# Fitting a nanobody to a DUF3024 domain

This site asks a binder to cover hydrophobic side chains and pair with exposed backbone while accommodating the charges around them. Arginines, lysines and aspartates lie among the nonpolar residues of its helices and strands, so a side chain must suit its surroundings in both shape and charge. The target is a DUF3024 domain-containing protein from unclassified Elusimicrobiota, possibly one domain of the full protein.

Target sequence: MNALDRVQVAKTVRTFLDTKRPVDPAIRVKLDFAFRFHRQSVELLEIRPKFNKPGKTDHAFAKATFVKAQAIWKVYWMRGNLKWHPYQLAKVRSLNAFLKLVGEDKHHCFFG

Starting nanobody (VHH, 124 residues): QVQLVESGGGLVQAGGSLRLSCAASGRDFSDDTMGWFRQAPGKEREFVAAINWDGDSTYYADSVKGRFTISRDNAKNTVYLQMNSLKPEDTAVYYCAAHNIERVTDDSDIYKYWGQGTQVTVSS

The predicted pose of the binder on its target:
């Protein structure tokens, strides 16, 4: 992705994640949601404090990889073995379609 | 093998300037948010400044706004802190830090990679 594509992707993902982030700041310090870019991918993250030590963990639970040649997004979820697995409907044509799959969570892959 | 190495610290008179550098190696930091933190003796580490991967979003602690400027050169894998109008209360060890989340943040718990620090001493 180029810089302009990342800005547009970030805006869309941030808007979606804002609907999932706890509103109460006291809850948000215990559980928050974010995202990161990695090459052609956007990864959705769950953020929690580390147990009894400084710092926070970021657990990637969903990923969409843009394939420019096909103009598609490949969809993955994180299984308990800490490996990315293709989602059942593994290809979508838009970032919003990916986020809709994550939000609906019909196969209980993303939010447990 | 992942390293952040600060340099450019030293002793400076109040009102003076210093430019800190942080050279990053051992992985590709071009997608990372980079930040500066500082810690004075007997105090908790505090946020100074952060900059996103493309250099467009910056965030500064209130105590340094207008005096400090964070910048980056991705070709050199380096982040900078230009410190002007230095005050004795700026005396601290300055740490470079990085994280790979799309968030320009002052929360030190988010940052995963840290340098060893460089001493800045501002004399009155």
């Amino acid at each position: 992705m180029n810089a302009l594509d990342r800005v547009q992707v970030a805006k869309t993902v941030r808007t979606f994640l804002d609907t999932k982030r706890p509103v109460d700041p006291a809850i948000r310090v215990k559980l928050d949601f974010a995202f990161r870019f990695h090459r052609q991918s956007v990864e959705l993250l769950e953020i929690r404090p580390k147990f009894n030590k400084p710092g926070k963990t970021d657990h990637a639970f969903a990923k969409a990889t843009f394939v420019k040649a096909q103009a598609i997004w490949k969809v993955y979820w994180m299984r308990g073995n800490l490996k990315w697995h293709p989602y059942q409907l593994a290809k979508v044509r838009s970032l919003n379609a990916f986020l809709k799959l994550v939000g609906e969570d019909k196969h209980h892959c993303f939010f447990g | 093998q992942v390293q952040l190495v600060e340099s450019g610290g030293g002793l400076v008179q109040a009102g003076g300037s210093l430019r800190l550098s942080c050279a990053a190696s051992g992985r590709d930091f071009s997608d990372d948010t980079m930040g500066w933190f500082r810690q004075a003796p007997g105090k908790e580490r505090e946020f100074v400044a952060a900059i996103n991967w493309d250099g467009d979003s910056t965030y500064y602690a209130d105590s340094v706004k207008g005096r400090f400027t964070i910048s980056r050169d991705n070709a050199k894998n380096t982040v900078y802190l230009q410190m002007n109008s230095l005050k004795p209360e700026d005396t601290a060890v300055y740490y470079c830090a990085a994280h790979n989340i799309e968030r320009v943040t002052d929360d030190s718990d988010i940052y995963k990679y840290w340098g060893q620090g460089t001493q800045v001493t501002v004399s009155s």

Numbering runs sequentially along each chain and follows no antibody scheme. Every structure and binding outcome here is computed, with nothing measured at the bench. Each round makes one or more swaps in the incumbent, the best design so far.

## Round 1: D31E

Binder D31, in CDR1, forms a salt bridge with R6 on a target helix. Once D31E is introduced, the nanobody is predicted to bind about as tightly as before, and the incumbent stays. E31 keeps the bridge and also rests against R6, suggesting that either acid can reach this arginine.

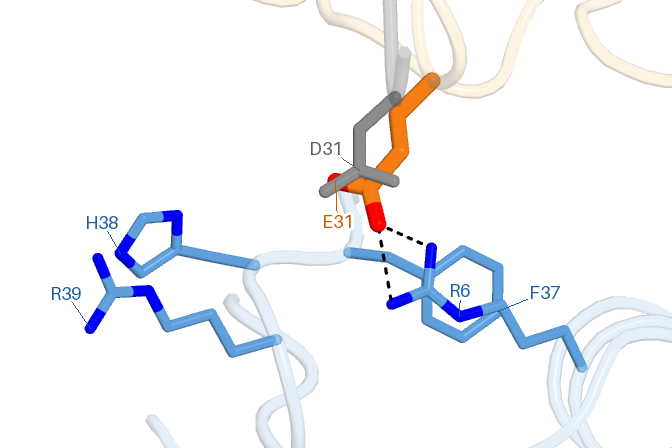
D31E near target R6 and F37, with the old side chain gray, the new one orange and target residues blue. These views use one predicted model apiece and draw its polar contacts as dashes; some don't hold up in repeat predictions, and the text doesn't count them.

## Round 2: N100Q + R103L

In CDR3, binder N100 lies against target R36 and hydrogen-bonds to it. Binder R103 forms a salt bridge with target D32 and a hydrogen bond to the F33 backbone, close to the like charge of R21. Swapped into the incumbent, N100Q + R103L severely impairs predicted binding. No reliable pose emerges. Leucine cannot supply arginine's polar contacts, a plausible cost, although the swaps are not separated.

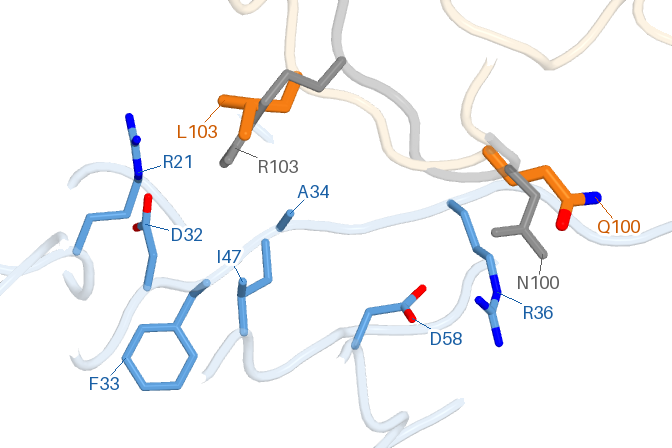
N100Q + R103L with target R21, D32, F33 and R36.

## Round 3: N100Q + E102D

Binder N100 contacts target R36, while binder E102 pairs backbone to backbone with target F35 and lies against F35 and F37. Once N100Q + E102D is introduced, the modelled interaction weakens. The binder's placement is uncertain, so contacts cannot show whether the longer amide, the shorter acid or their combination is responsible.

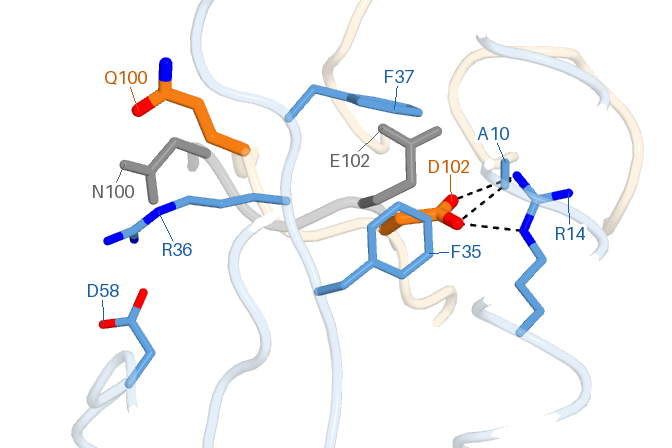
N100Q + E102D beside target R14, F35, R36 and F37.

## Round 4: D107E

Binder D107, in CDR3, forms a salt bridge with K56 on a target strand. With D107E, the complex is expected to form less readily. There is no dependable geometry to inspect. Since the charge is conserved, the reach or backbone preference of aspartate may matter here.

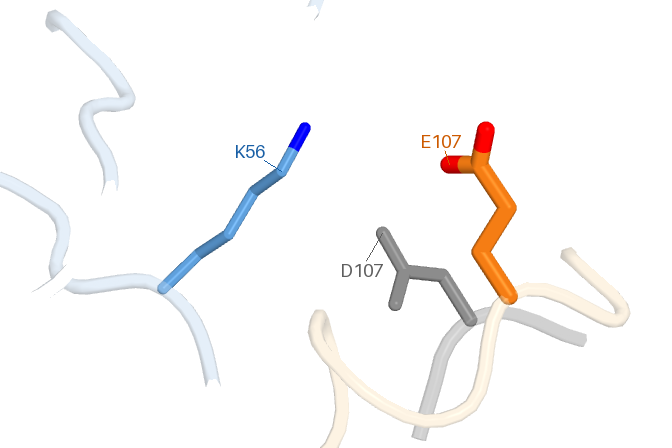
D107E next to target K56.

## Round 5: E102F

Binder E102 pairs with the backbone of target F35 and touches F37. Once E102F is introduced, the nanobody is predicted to become a far weaker binder, with no well-defined pose. Aromatic neighbors do not guarantee room for another ring, and a bulky, uncharged side chain may disturb the backbone pairing.

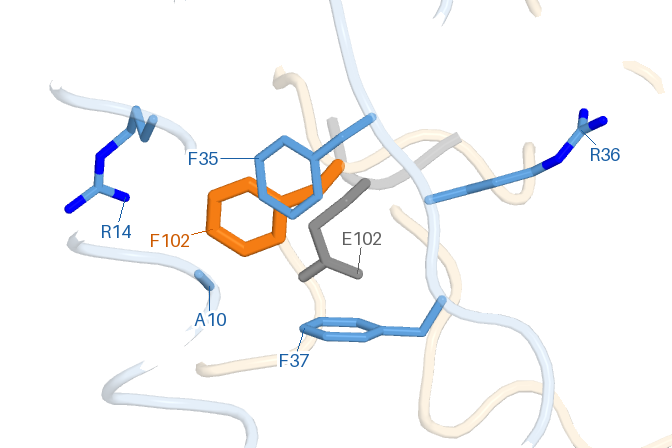
E102F among target R14, F35 and F37.

## Round 6: D107S + I110L

In CDR3, binder D107 pairs with target K56, and binder I110 rests on target I47. Placed in the incumbent, D107S + I110L sharply reduces computed binding. The arrangement of the complex is unresolved. Serine removes the charge facing K56, which would fit the sensitivity seen in round 4, but the share due to I110L is unknown.

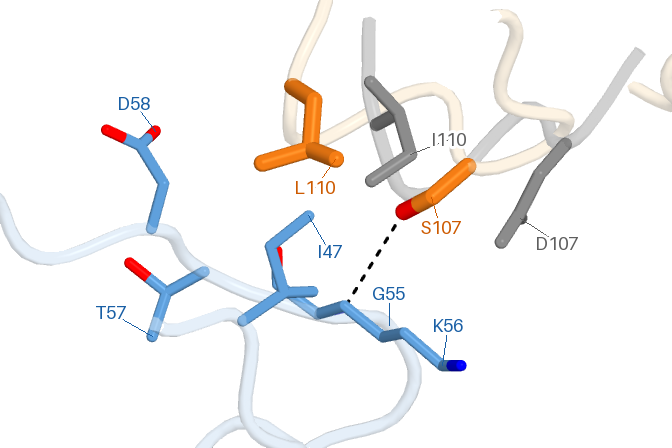
D107S + I110L with target I47 and K56.

## Round 7: W53F + D109S

Binder W53, in CDR2, touches target A3 and R6. Binder D109, in CDR3, lies along target G55 and K56, hydrogen-bonding to the backbone of each. Once W53F + D109S is introduced, the predicted interaction weakens.

F53 contacts target R6, V7, A10 and F37, while S109 only touches G55. Binder R103 loses its bridge to target D32, and binder I110 shifts from target I47 to K56. Lost polar contacts along CDR3 may be the cost, though neither swap is isolated.

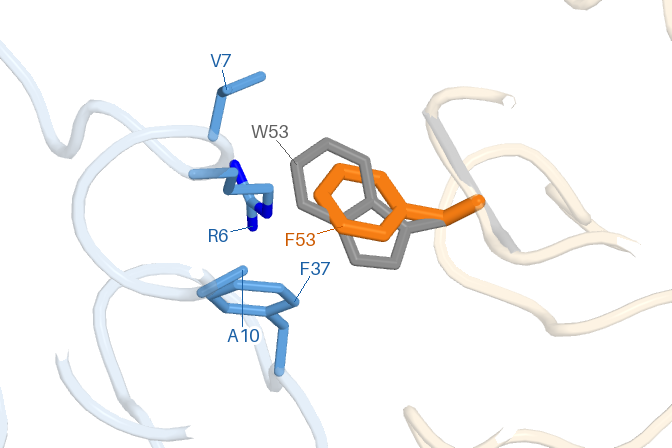
W53F by target R6, V7, A10 and F37, with the old binder laid onto the new pose.

## Round 8: R103N

Binder R103 reaches target D32 and the F33 backbone. If the binder undergoes R103N, its complex is predicted to form less readily. No trustworthy pose results. Asparagine can donate hydrogen bonds, but it is neutral and probably too short to stand in for arginine.

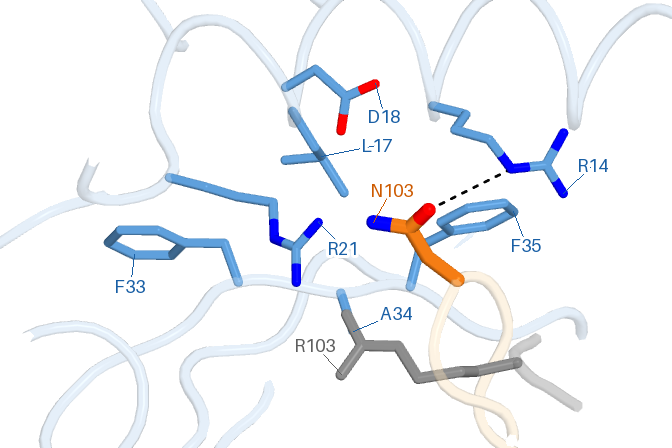
R103N near target D18, R21 and F33.

## Round 9: N100D + R103S

Binder N100 hydrogen-bonds to target R36, and binder R103 engages target D32 and F33. With N100D + R103S, the nanobody becomes a much weaker binder in the prediction and cannot be placed reliably. An acid near R36 looks complementary, but any benefit may be outweighed by losing the binder's arginine.

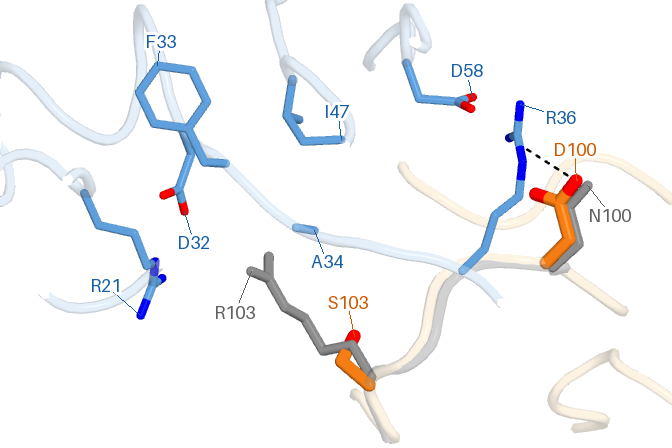
N100D + R103S with target D32, F33 and R36.

## Round 10: I101L + I110F

Both CDR3 isoleucines lie on target strands, I101 against L45 and D58, and I110 against I47. Swapped into the incumbent, I101L + I110F impairs modelled binding.

L101 touches target R36 and L45, and F110 touches target I47 and K56. Binder D109 loses its backbone pairing with K56. The new shapes may seat the loop less well, but the effect cannot be assigned to either alone.

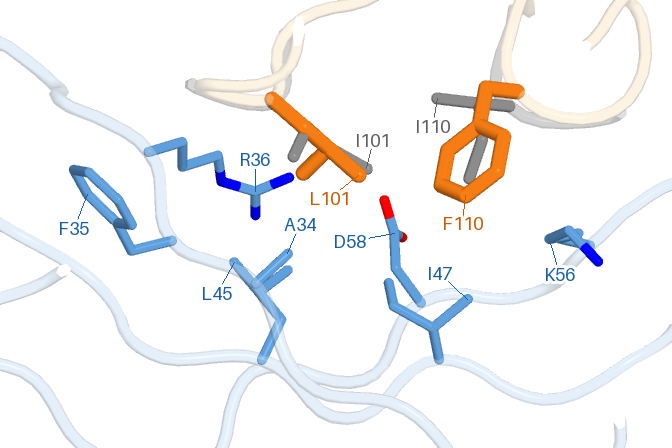
I101L + I110F against target R36, L45, I47, K56 and D58.

## Round 11: E102D + I110L

Binder E102 contacts target F35 and F37, and binder I110 sits on target I47. Once E102D + I110L is introduced, the predicted interaction strengthens, and both swaps pass into a new incumbent.

D102 keeps the backbone pairing with F35 and gains a salt bridge to R14 on a target helix. L110 spans target I47 and K56. Binder W53 trades target A3 for V7 and F37, while binder D109 loses its backbone bond to K56.

The R14 bridge is a plausible source of the gain, though the credit belongs to the pair. Each swap appeared earlier in a losing combination, so a poor pair need not rule out its members.

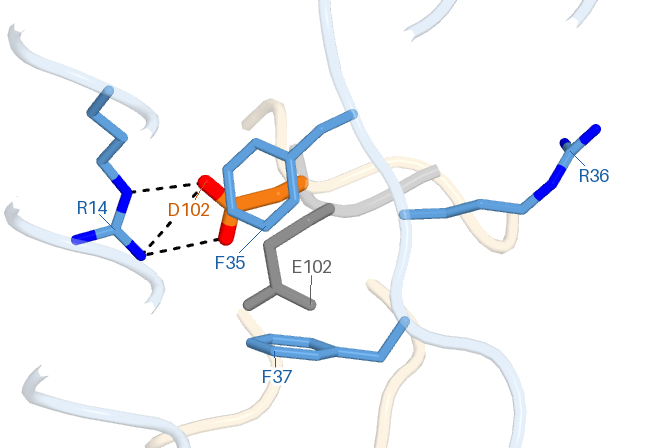
E102D with target R14, F35 and F37.

## Round 12: I101Y + R103E

Binder I101 touches target L45 and D58, while binder R103 engages target D32 and F33 near R21. If the binder takes I101Y + R103E, the complex is expected to form far less readily. Its geometry is uncertain. Glutamate might suit R21, but it could repel target D32 and cannot donate the bond to F33. Tyrosine may add crowding.

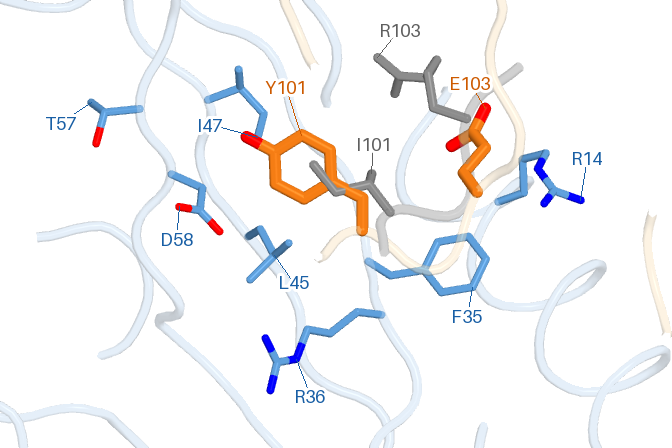
I101Y + R103E with target R14, R36, L45 and D58.

## Round 13: R103K

Binder R103 offers a charge to target D32 and a hydrogen bond to the F33 backbone. Once R103K is introduced, the nanobody is predicted to bind more weakly.

K103 keeps the salt bridge and touches target I47, but the F33 bond is gone. Binder L110 leaves I47 and picks up target T57. Positive charge alone appears insufficient, which points to arginine's broad, hydrogen-bonding guanidinium group.

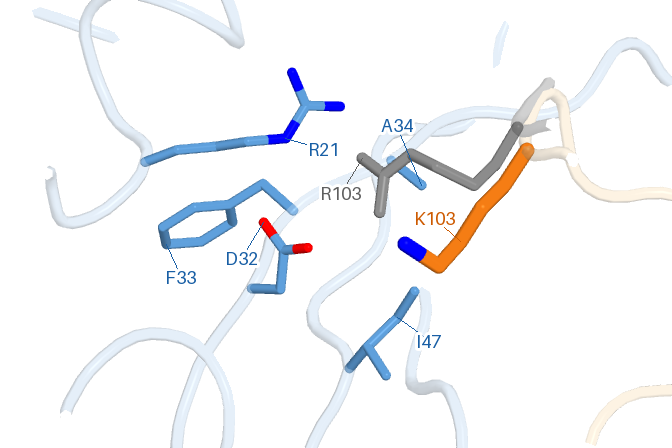
R103K beside target R21, D32, F33 and I47.

## Round 14: W53F + N100Q

Binder W53 now lies against target R6, V7 and F37, and binder N100 hydrogen-bonds to target R36. Swapped into the incumbent, W53F + N100Q boosts predicted binding, and both swaps are kept.

F53 retains those neighbors and adds target A10, while Q100 only grazes target F35 and R36. Binder D56 gains a salt bridge to target R14, and binder R103 settles against target R21. The contacts of binder D107 and D109 with target K56 lapse, as does that of binder L110 with I47.

The smaller ring may let CDR2 sit closer to the helix. Both swaps have also appeared in losing pairs, so their value may depend on context.

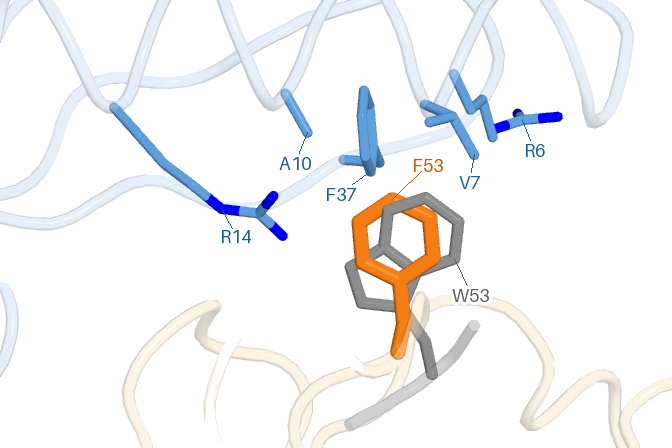
W53F among target R6, V7, A10, R14 and F37.

## Round 15: R103T

Binder R103 now rests on target R21 and A34 and still bonds to the F33 backbone. Once R103T is introduced, the computed interaction weakens. T103 makes no lasting target contact, and binder D109 loses its hydrogen bond to target G55. Threonine probably lacks the necessary reach.

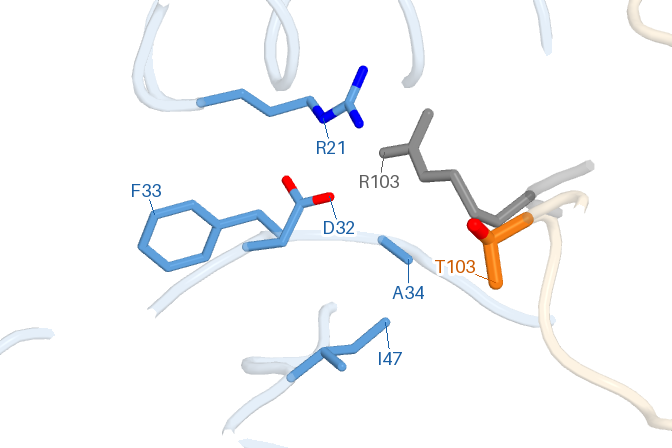
R103T with target R21, F33 and A34.

## Round 16: H99S

Binder H99, in CDR3, has no persistent contact with the target. If the binder undergoes H99S, its complex is predicted to form more readily, and the swap joins the incumbent.

S99 makes no steady contact either. Binder D107 regains its bridge to target K56, binder D109 moves from target G55 to K50, and binder R103 leaves target A34. The effect seems indirect, perhaps because a smaller side chain lets CDR3 settle differently.

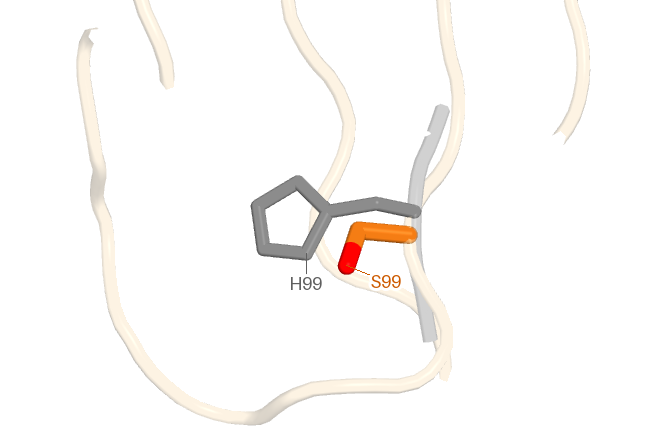
H99S, with no target residue close enough to be drawn.

## Round 17: N52K + I101Y

Binder N52, in CDR2, just brushes target R14, and binder I101 rests on target L45 and D58. With N52K + I101Y, the nanobody is predicted to become a far weaker binder.

K52 puts a positive charge beside R14, and binder D54 and D56 both lose their bridges to that arginine. Y101 touches target L45 and I47 and hydrogen-bonds to D58, while binder R103 gains a bridge to target D18. Disruption around R14 likely outweighs these additions, though tyrosine may carry its own cost.

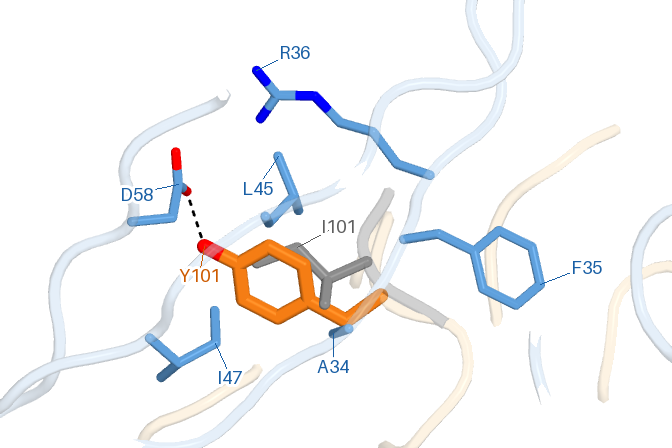
I101Y against target L45, I47 and D58.

## Round 18: F53L + D54W

In CDR2, binder F53 covers target R6, V7, A10 and F37, and binder D54 pairs with target R14. Placed in the incumbent, F53L + D54W greatly impairs modelled binding.

L53 holds no stable contact. W54 lies on target A10, R14 and F35 but cannot form a salt bridge, and binder D102 also loses its bridge to R14. The new packing apparently cannot replace both the aromatic contact at position 53 and the charge pairing.

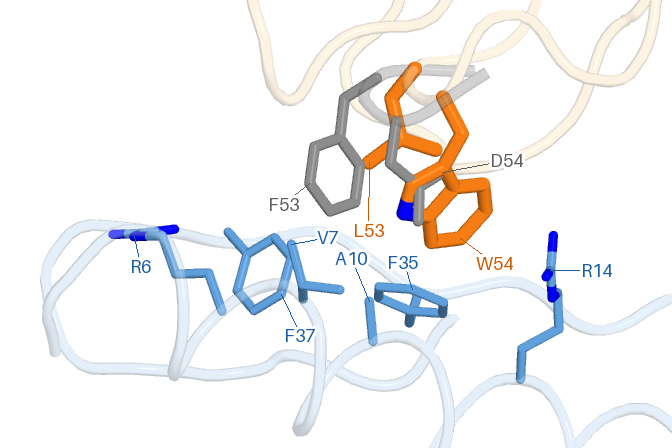
F53L + D54W with target R6, A10, R14, F35 and F37.

## Round 19: D32Y

The binder's own D32, in CDR1, makes no sustained target contact. Once D32Y is introduced, the predicted interaction persists essentially unaltered, and the swap is not kept.

Y32 also stays unengaged, which may explain the tolerance. Binder F53 trades target R6 and V7 for F35, and binder R103 regains its bridge to target D32, with no evident net benefit.

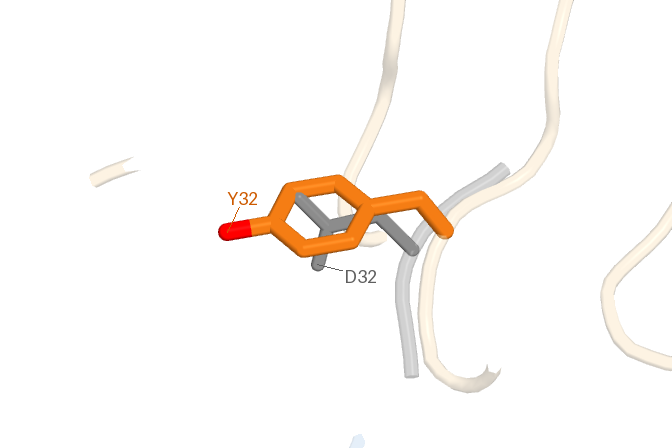
Binder swap D32Y, with no target residue near enough to be drawn.

## What this target wants from a binder

The best design is the incumbent from round 16, carrying W53F + H99S + N100Q + E102D + I110L. Its predicted binding is far better than that of the start, and its interface is modelled with confidence.

Final sequence: QVQLVESGGGLVQAGGSLRLSCAASGRDFSDDTMGWFRQAPGKEREFVAAINFDGDSTYYADSVKGRFTISRDNAKNTVYLQMNSLKPEDTAVYYCAASQIDRVTDDSDLYKYWGQGTQVTVSS

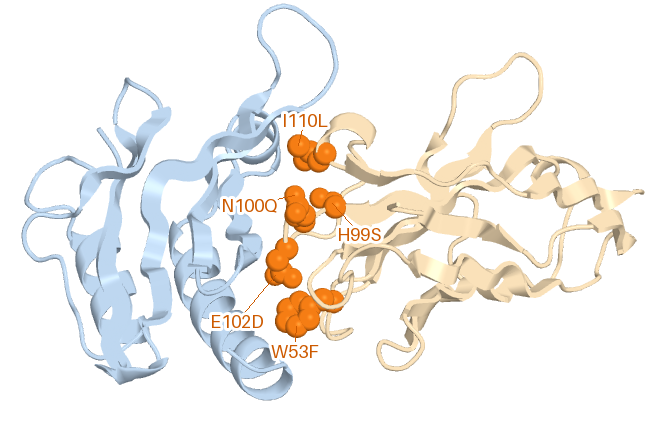
The whole final complex, with the target pale blue, the binder pale orange and side chains that differ from the start as orange spheres.

On the target's helical side, the predictions favor acids around an aromatic ring. Binder D54, D56 and D102 converge on target R14, and either acid at binder position 31 pairs with target R6. Binder F53 covers the patch formed by target R6, V7, A10 and F37.

Along the strands, they favor a CDR3 that pairs its backbone with target F35 through D102 and places the aliphatic I101 and L110 on target L45 and I47. Arginine at binder position 103, bonded to the target F33 backbone, outperforms every replacement tried despite the nearby target R21. Binder D107 and D109 meet target K56 and K50, and a small serine at binder position 99 appears to help indirectly.

The predictions argue against replacing binder R103, lengthening D107 or putting phenylalanine at 102. With less certainty, because the evidence comes from paired swaps, they also disfavor tyrosine at 101, leucine at 53, serine at 107 or 109, and any change that adds positive charge or removes an acid beside target R14.